# Fitting a minibinder to the helices of a MerR family regulator

A long hydrophobic surface bordered by charges poses two chemical problems at once. A binder has to cover the nonpolar side chains closely without colliding with them, and it has to offer partners to any polar groups that it cuts off from water. The surface in this case lay along the helices of a MerR family transcriptional regulator from an Anaerolineales bacterium.

Target sequence: MSERVGLSIDTLRYYEQIGLLVDITRNESGHRCYDEDDLKWLDLLICLRTTGMSISDMQRFAELLRVGDESVRERIELLQKHRQHMLQMIAEIETKLAVVDGKISHYEAKEKRLWNER

Starting minibinder: GDEEEEEEEYLKESITKAIKHAYRVLRKLEKILEAINKKGVDDDDDDDVDDDDDDDDDDKRKRIKQILKALIQKVRRIILAIRMIIQMLFP

In silico complex, binder last:
């Protein structure tokens, strides 16, 4: 199960403990069974986490979803906040790209000088 | 209501703009890596060169390639995550 979603068993247990995973079915042996809806939910949680959502905000998002239609505005506001985190992550990569680009420009200028000195 | 539907459409458009920006960053990274690969790989003969000239420039080029590959992988992961979020939350 953990390999299928890319989360450790400890992380899955933690998500249950803090309310991100609820109503997980148990088999006859008492072991956890994750159905297809659980896997889709986990994929969303992974995507939110990967794009910078805090655990606290993920908990709030999950709680708001359980409220249903009354929470649509609050869910929109939380996702607007999360959009800023997405943009920040992209901007950080752009900064690293600019550093790499600068290093390449120095290398190219050095090659041109050495060629011209021949 | 109508206000909430409008706000959801704006949010979806805003997230879509973020993913378009991420694709532009990805294209830049791939273009740079491709350019480095052509210079470095085209110089890479199949010769049995016995003497490994401790060329600091080769190590720096190799390091830059590793950084670019890591950034590309990270951007691709972010793009896939954003696409999944859009698909699941704005079907």
């Amino acid at each position: 199960m953990s390999e299928r979603v890319g989360l450790s068993i400890d992380t899955l247990r933690y998500y249950e403990q803090i309310g991100l995973l609820v109503d997980i079915t148990r088999n006859e042996s008492g072991h956890r069974c994750y159905d297809e809806d659980d896997l889709k939910w986990l994929d969303l949680l992974i995507c939110l986490r990967t794009t910078g959502m805090s655990i606290s905000d993920m908990q709030r998002f999950a709680e708001l979803l359980r409220v249903g239609d009354e929470s649509v505005r609050e869910r929109i506001e939380l996702l607007q906040k999360h959009r800023q985190h997405m943009l920040q992550m992209i901007a950080e990569i752009e900064t690293k790209l600019a550093v790499v680009d600068g290093k390449i420009s120095h290398y190219e200028a050095k090659e041109k000088r050495l060629w011209n000195e021949r | 209501g109508d206000e909430e539907e409008e706000e959801e459409e704006y949010l979806k458009e805003s997230i879509t703009k973020a993913i378009k920006h991420a694709y532009r960053v990805l294209r830049k990274l791939e273009k740079i890596l491709e350019a480095i690969n052509k210079k470095g790989v085209d110089d890479d003969d199949d010769d049995d060169v016995d003497d490994d000239d401790d060329d600091d420039d080769d190590d720096k080029r190799k390091r830059i390639k590793q950084i670019l590959k890591a950034l590309i992988q990270k951007v691709r992961r972010i793009i896939l995550a954003i696409r999944m979020i859009i698909q699941m939350l704005f079907p």

None of these binders was made or tested, so every structure and binding effect here is a prediction.

The binder had two helices joined by an acidic loop. Helix 1 followed the target from V72 to E111, and helix 2 ran back the other way to end near target L44, C47 and F61. At each step, a script applied mutations to the best design so far, called the parent.

## The end of helix 2 and the patch around target C47

Step 1 introduced M84A/M88F, and the variant was predicted to outperform the starting design in binding. Binder M88 had rested against target K40 and L44. The phenylalanine kept L44 and reached W41, F61 and L65, a nonpolar, partly aromatic cluster well suited to a ring. One turn earlier, binder A84 touched target L44 as well as C47, the methionine's old partner. A smaller residue there may have helped the ring settle, although the two effects could not be separated. M84A/M88F became the parent.

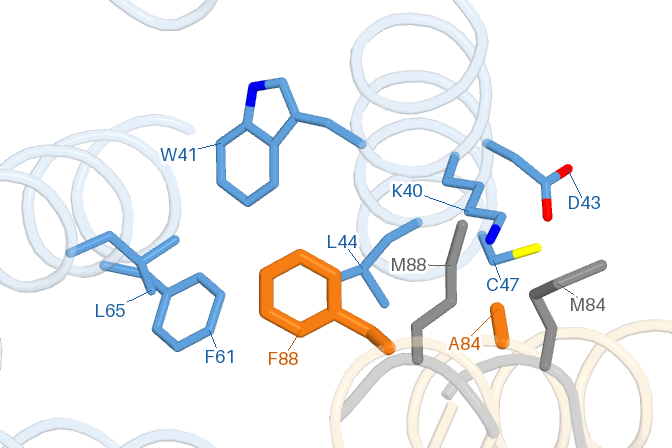
M88F and M84A near target W41, L44, C47, F61 and L65, with old side chains in gray, new ones in orange and target residues in blue. In every panel, a dashed line is a polar contact in that particular model; only those that persist from model to model count as bonds in the text.

What E4R/I78W did to predicted binding in step 2 was weaken it greatly. Binder position 4 lay against target V72 before and after. Binder I78 had nestled among target M86, M89 and I90, whereas the tryptophan exchanged M86 for T51. Farther away, binder I64 lost target I104. The indole may have been too bulky to fit without shifting the helix, and the parent was kept.

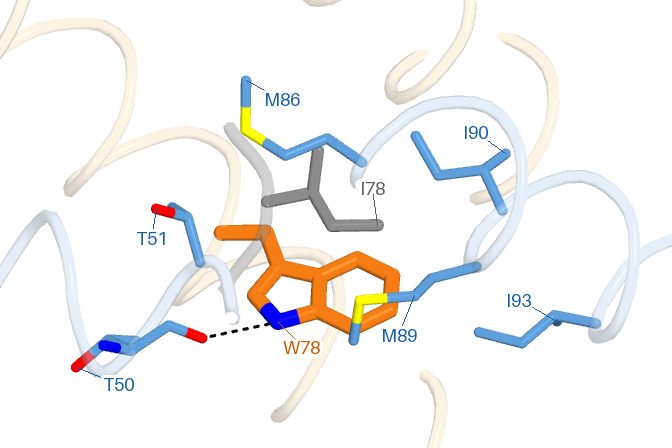
I78W among target T51, M86, M89 and I90.

In step 3, the computed effect of Y10K/A84P on binding was strongly detrimental. Binder Y10 had only grazed target Q80, and the lysine found no lasting partner. Binder P84 retained target C47 but lost L44. Proline lacks the backbone NH needed for a helical hydrogen bond, so distortion of helix 2 was a plausible cause.

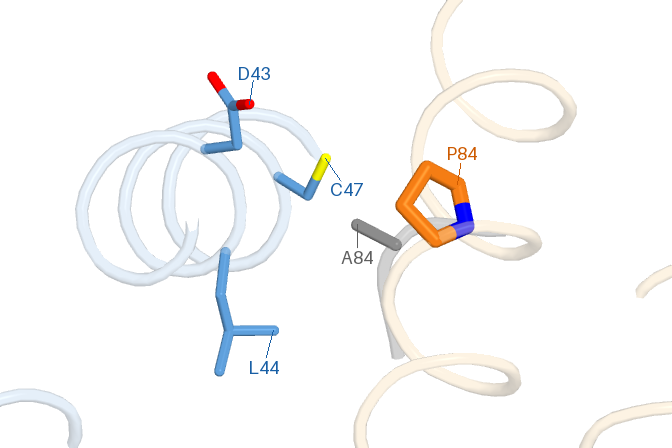
A84P beside target D43, L44 and C47.

Step 4 produced E7D/E8Y/D46E/A84F, a variant expected to bind far less tightly than the parent. Binder D7 preserved the salt bridge to target R73 without the glutamate's packing on R73 and I76. Binder Y8 kept target I76 but lost V72, and loop position 46 stayed clear of the target. Binder F84 lay against target D43 and C47, where alanine had met L44 and C47. A large ring at such a close approach may have wedged the helices apart, though the helix 1 losses could also have mattered.

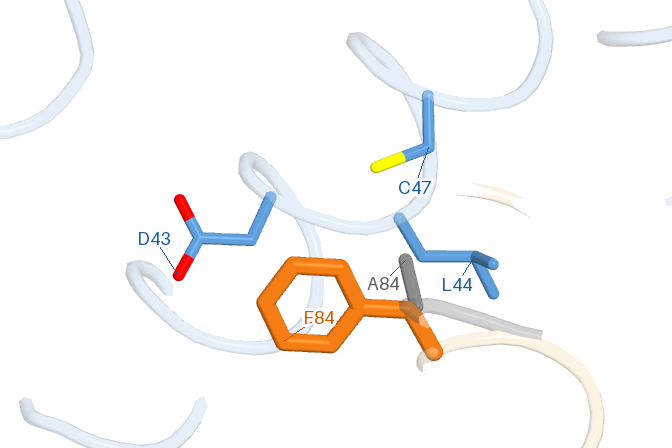
A84F with target D43, L44 and C47.

With I32L/A81L in step 5, modelled binding dropped sharply. Both side chains gained neighbors: binder L32 added target D101 and I104 to L97, and binder L81 added target T50 to C47 and T51. Meanwhile, binder I78 came away from target M86, and binder K39 lost its salt bridge to target E108. The new contacts may therefore have reflected crowding, and neither mutation was retained.

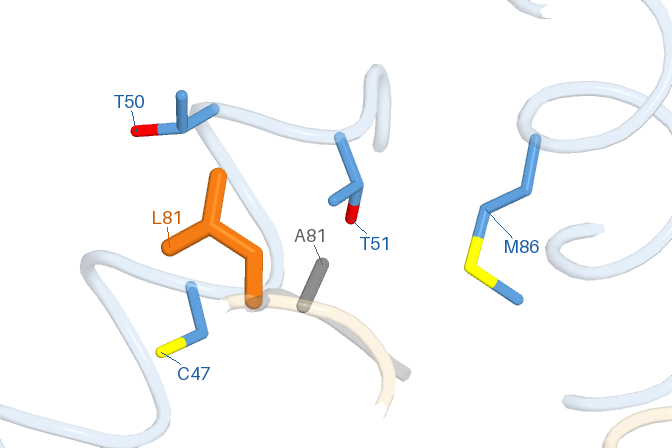
A81L near target C47, T50, T51 and M86.

## Helix 1 and the target's charged residues

Step 6 tried E4G/I32S, which outperformed the parent in predicted binding. Binder I32 had leaned on target L97, while the serine made a hydrogen bond to target D101. Binder G4 merely brushed target V72 and I76, giving up the glutamate's firmer contact with V72. Elsewhere, binder L29 gained target I93, although binder K28 and K39 lost target L97 and E108, respectively. A small hydroxyl plausibly suited the nearby carboxylate, but the glycine may have contributed too. Both mutations joined M84A/M88F in the new parent.

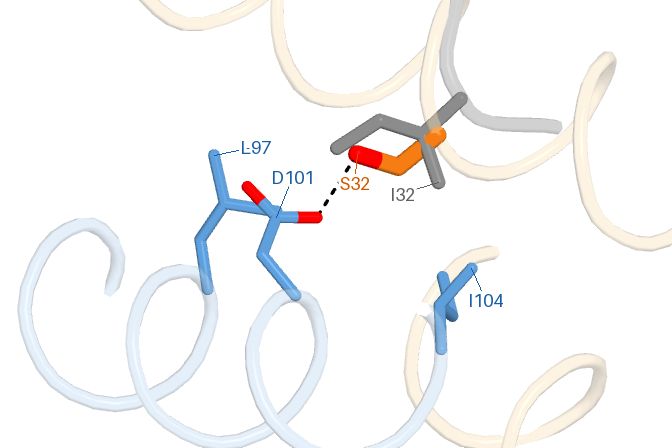
I32S beside target L97, D101 and I104.

Step 7 brought S14D/A18R/D54N/R61G, which weakened computed binding considerably. Binder D14 formed a salt bridge with target R83, against which the serine had packed. However, binder R18 put a positive charge beside that same arginine, where alanine had sat against target R83 and L87. Binder R61G also removed a salt bridge to target E111, while loop position 54 remained unengaged. Repulsion and a helix-loosening glycine could together have outweighed the new ion pair.

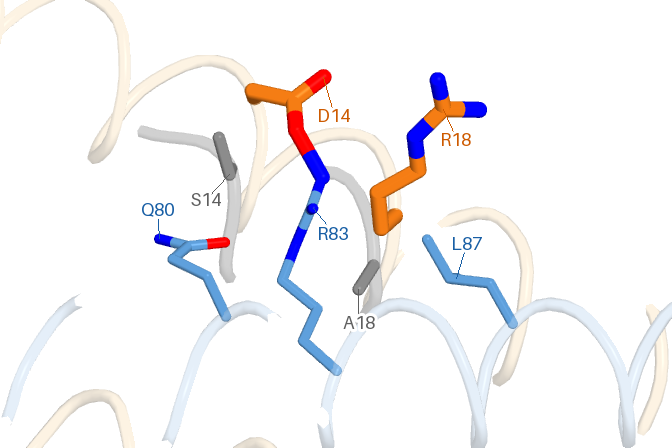
A18R and S14D around target Q80, R83 and L87.

The predicted effect of E7R/V25A/K28G/I85Q in step 8 was severely detrimental. The variant could not be placed reliably on the target, so only the old contacts offered clues. Binder E7 had paired with target R73, binder V25 had covered target I90 and E94, and binder K28 had skimmed target L97. On helix 2, I85 had rested on target L48. Reversing a charge, trimming helix 1 and putting an amide against a leucine were all possible costs, and none could be singled out.

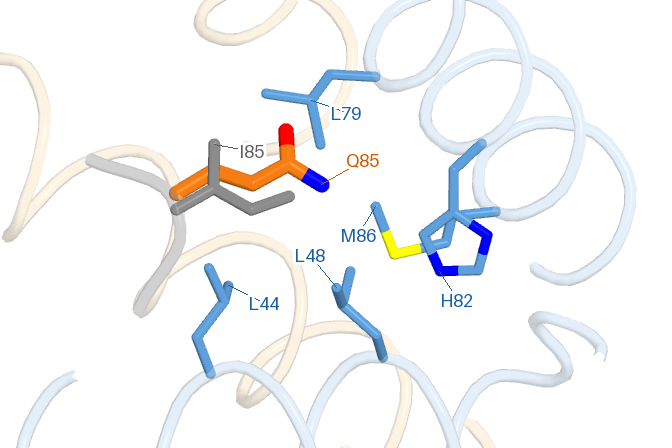
I85Q, with the variant laid onto the parent's pose, near target L44, L48, L79, H82 and M86.

Step 9 gave E7Y/E8F, which was expected to bind about as tightly as the parent. Binder Y7 replaced the salt bridge to target R73 with a hydrogen bond and still lay against R73 and I76. Binder F8 covered target V72 and I76, where the glutamate had hardly reached I76, but binder I15 lost target R83. Rings seemed to be tolerated at this end without adding much, and the parent stayed.

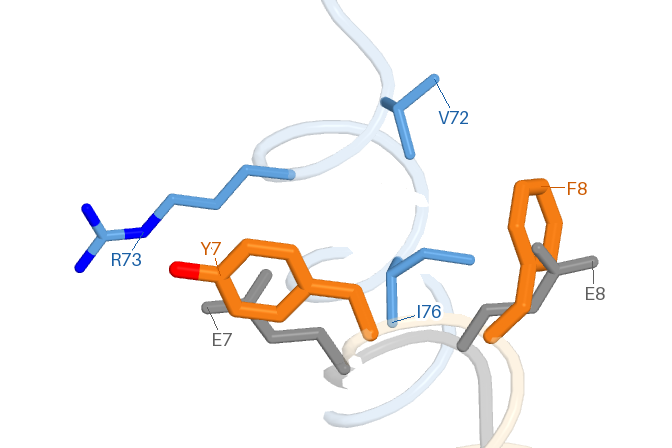
E7Y and E8F against target V72, R73 and I76.

## The hydrophobic core and the rim near target Y107

Given I78F/A81Q in step 10, predicted binding fell steeply. Binder F78 kept the isoleucine's partners, target M86, M89 and I90, and added T51. Binder Q81 kept target C47 and T51 and formed a hydrogen bond to T50. Yet binder A84 lost target L44, and binder L29 lost target I93. As in steps 2 and 5, extra bulk on this face may have bought local contacts at the expense of the wider fit.

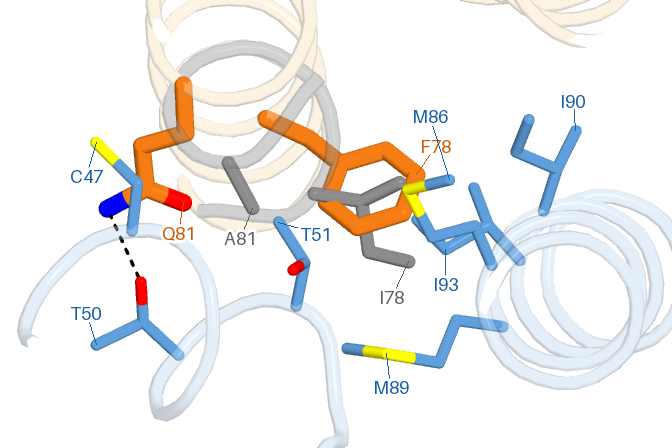
I78F and A81Q among target C47, T50, T51, M86, M89 and I90.

In step 11, the modelled binding of S14Q/K39V paralleled that of the parent. Binder Q14 rested on target R83 much as the serine had. Binder V39 traded the lysine's salt bridge to target E111 for packing against Y107 and E111, while the backbone of binder G40 made a hydrogen bond to that glutamate. The exchange appeared roughly even and was not carried forward.

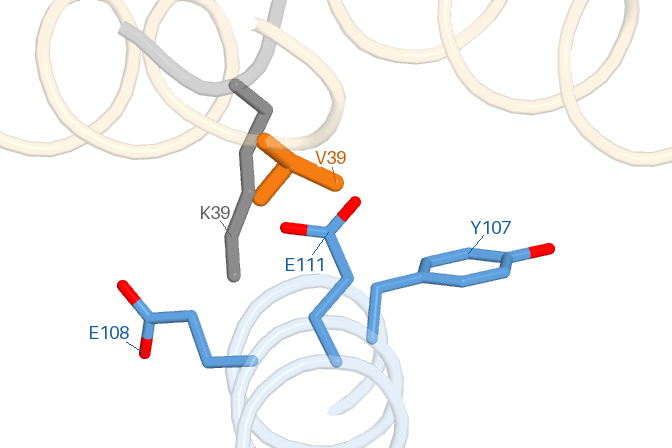
K39V near target Y107, E108 and E111.

What L11P/A84E did in step 12 was weaken predicted binding. Binder L11 had spanned target I76, L79 and Q80, and proline held on to Q80 alone. Binder E84 lost target L44 and brought its carboxylate close to target D43. Either mutation could explain the decline, the first through lost hydrophobic cover and helix strain, the second through charge repulsion.

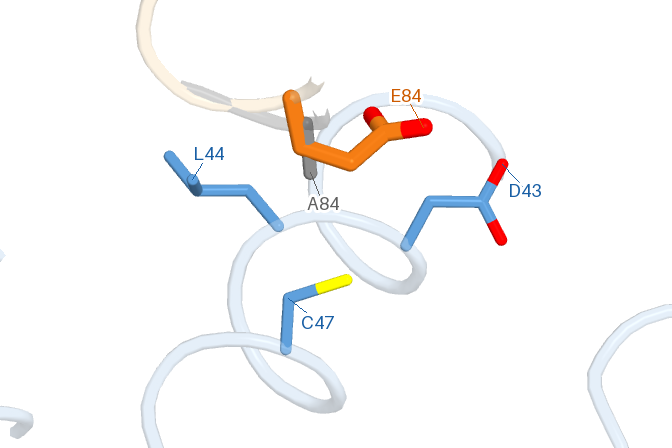
A84E next to target D43, L44 and C47.

Step 13 paired A81F/A84N, and the computed effect on binding was highly unfavorable. Where alanine had touched target C47 and T51, binder F81 extended among C47, L48, H82, R83 and M86. Binder N84 lost target L44 and scarcely reached C47. On helix 1, E7 separated from target R73 and I76, and L11 from target L79. The ring may have made room for itself by displacing other parts of the binder.

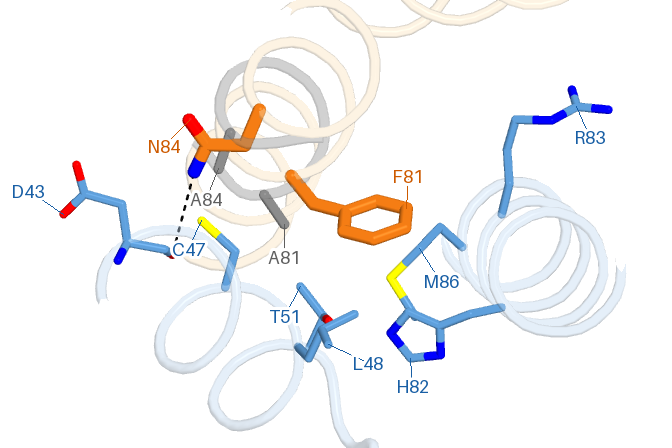
A81F and A84N with target D43, C47, L48, H82, R83 and M86.

The E7L/K60W variant of step 14 was predicted to hold the target about as tightly as the parent did. Binder L7 still packed against target R73 and I76, shedding both the salt bridge and an unfavorable approach to target E77. Binder K60 had touched only target Y107, whereas tryptophan also covered I104, E108 and E111 and donated a hydrogen bond to E111. Binder K39 lost its salt bridge to that glutamate, so gains and losses may have cancelled. The parent was unchanged.

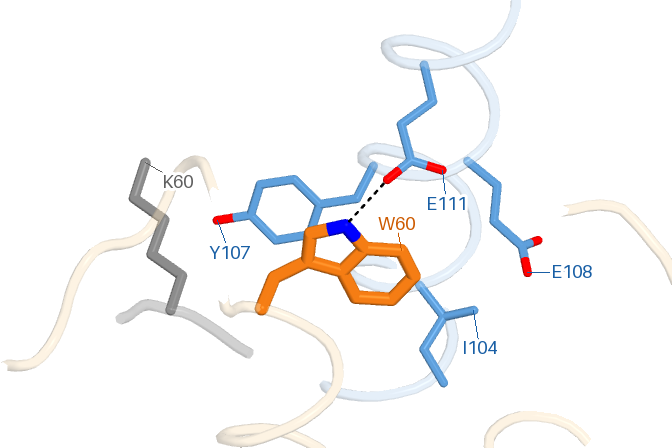
K60W beside target I104, Y107, E108 and E111.

With I36V/D54F/A81V/L89E in step 15, modelled binding stayed level. Binder V36 firmed up a marginal contact with target I104, and loop residue F54 found no partner. Binder V81 added target M86 to C47 and T51, suggesting that this position had room for a modest increase in size. Binder E89 kept the leucine's contact with target L79 and formed a salt bridge to R75, which perhaps compensated for introducing a charge. None of these mutations was kept.

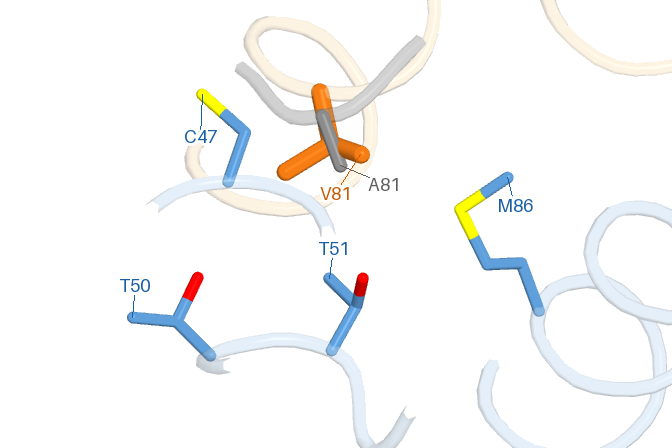
A81V among target C47, T50, T51 and M86.

## Along the target's long helix and across to T50

Step 16 tried E7L/L80A, and its predicted binding matched the parent's. Binder L7 again preserved packing on target R73 and I76 without the salt bridge. Binder position 80 only brushed target C47, whether as leucine or alanine. Together with steps 9 and 14, this suggested that the charge at binder position 7 was dispensable, though it gave no reason to replace the parent.

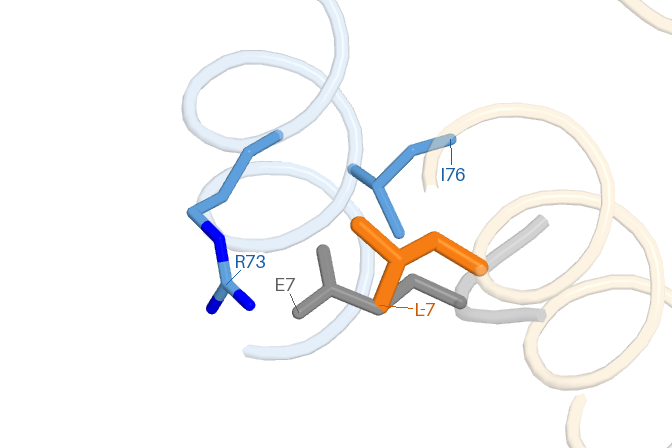
E7L against target R73 and I76.

In step 17, E3D/K60M/L71V/R77Y weakened computed binding. Binder D3 maintained the salt bridge to target R73, and binder Y77 settled on target T50, where arginine had only grazed T51. The losses lay elsewhere: binder M60 let go of target Y107, and binder V71 kept target I93 but no longer reached K96. Valine is shorter than leucine and less comfortable in a helix, which made it a plausible contributor.

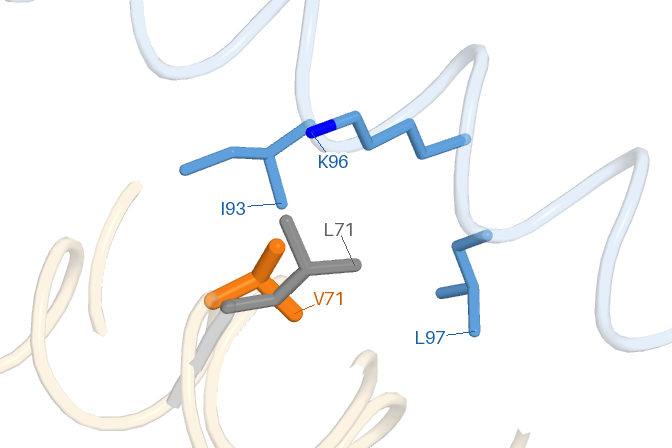
L71V near target I93, K96 and L97.

Step 18 introduced L11F/S14Q/A35R/D45E, and the predicted effect on binding was favorable. Binder F11 retained target I76, L79 and Q80 and extended to R83. Binder Q14 kept the serine's contact with target R83 and added a hydrogen bond to Q80. Loop position 45 remained away from the interface.

Binder A35 had lacked a steady partner, but arginine formed salt bridges with target D101 and E108, lay across I104 and made a hydrogen bond to S105. Its long, positively tipped side chain suited a hydrophobic spot flanked by acids, even as binder K39 lost its pairing with target E111. S14Q had already appeared in a neutral variant, which hinted that F11 or R35 mattered more, although neither was tried alone. All four mutations were carried forward.

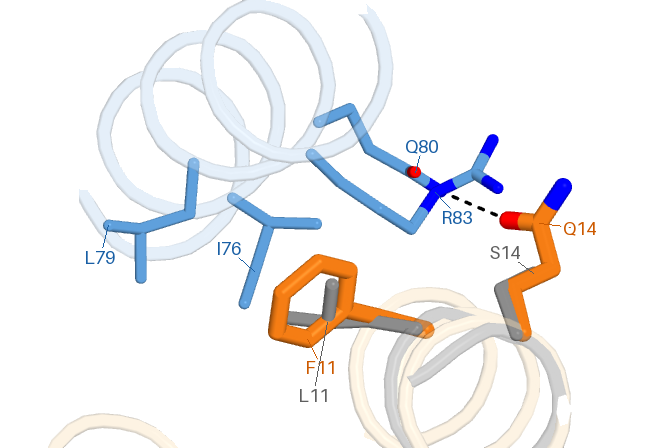
L11F and S14Q with target I76, L79, Q80 and R83.

Step 19 made D46V/R77N, a variant expected to bind about as tightly as its new parent. Binder position 46 had no stable contact before or after. Binder N77 lay against target T50, replacing the arginine's faint touch on T51. Both positions seemed peripheral, and the parent was retained.

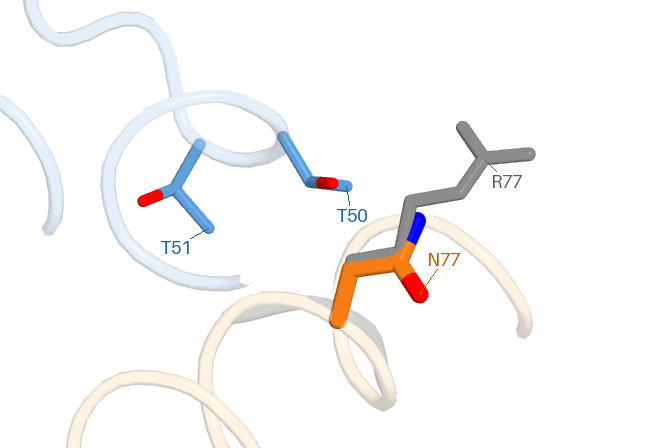
R77N beside target T50 and T51.

## The interface as a whole

The best design was the one from step 18, carrying E4G/L11F/S14Q/I32S/A35R/D45E/M84A/M88F. It was predicted to bind far better than the starting design, with a confidently modelled interface.

Final sequence: GDEGEEEEEYFKEQITKAIKHAYRVLRKLEKSLERINKKGVDDDEDDDVDDDDDDDDDDKRKRIKQILKALIQKVRRIILAIRAIIQFLFP

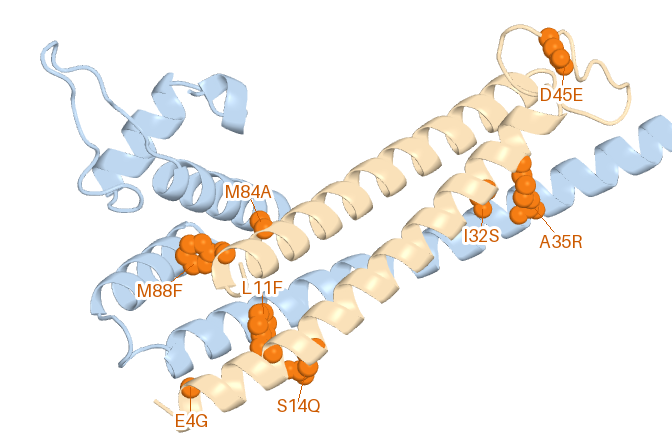
The final complex, with the target in pale blue, the binder in pale orange and side chains that differ from the start as orange spheres.

The predictions favored a long hydrophobic face with aromatic rings in particular places: binder F88 in the cluster of target W41, L44, F61 and L65, and binder F11 over target I76 and L79. Aliphatic binder residues V25, L29, I64, L68, L71, V75, I78, I82 and I85 supplied much of the remaining cover. Near target C47, smaller side chains did best, with alanine at binder position 84 and alanine, or at most valine, at 81. Along the polar border, the preferred design paired binder Q14 with target Q80, binder S32 with target D101, and binder R35 with target D101 and E108.

Because the mutations always came in groups, these preferences remain inferences. The predictions argued against rings at binder position 78, large side chains at 81 or 84, proline within the contacting helices, and like charges beside target D43 or R83. Binder position 7 was more forgiving, accepting leucine or tyrosine. Above all, they favored side chains sized to their sites, since an added contact often came with a poorer fit elsewhere.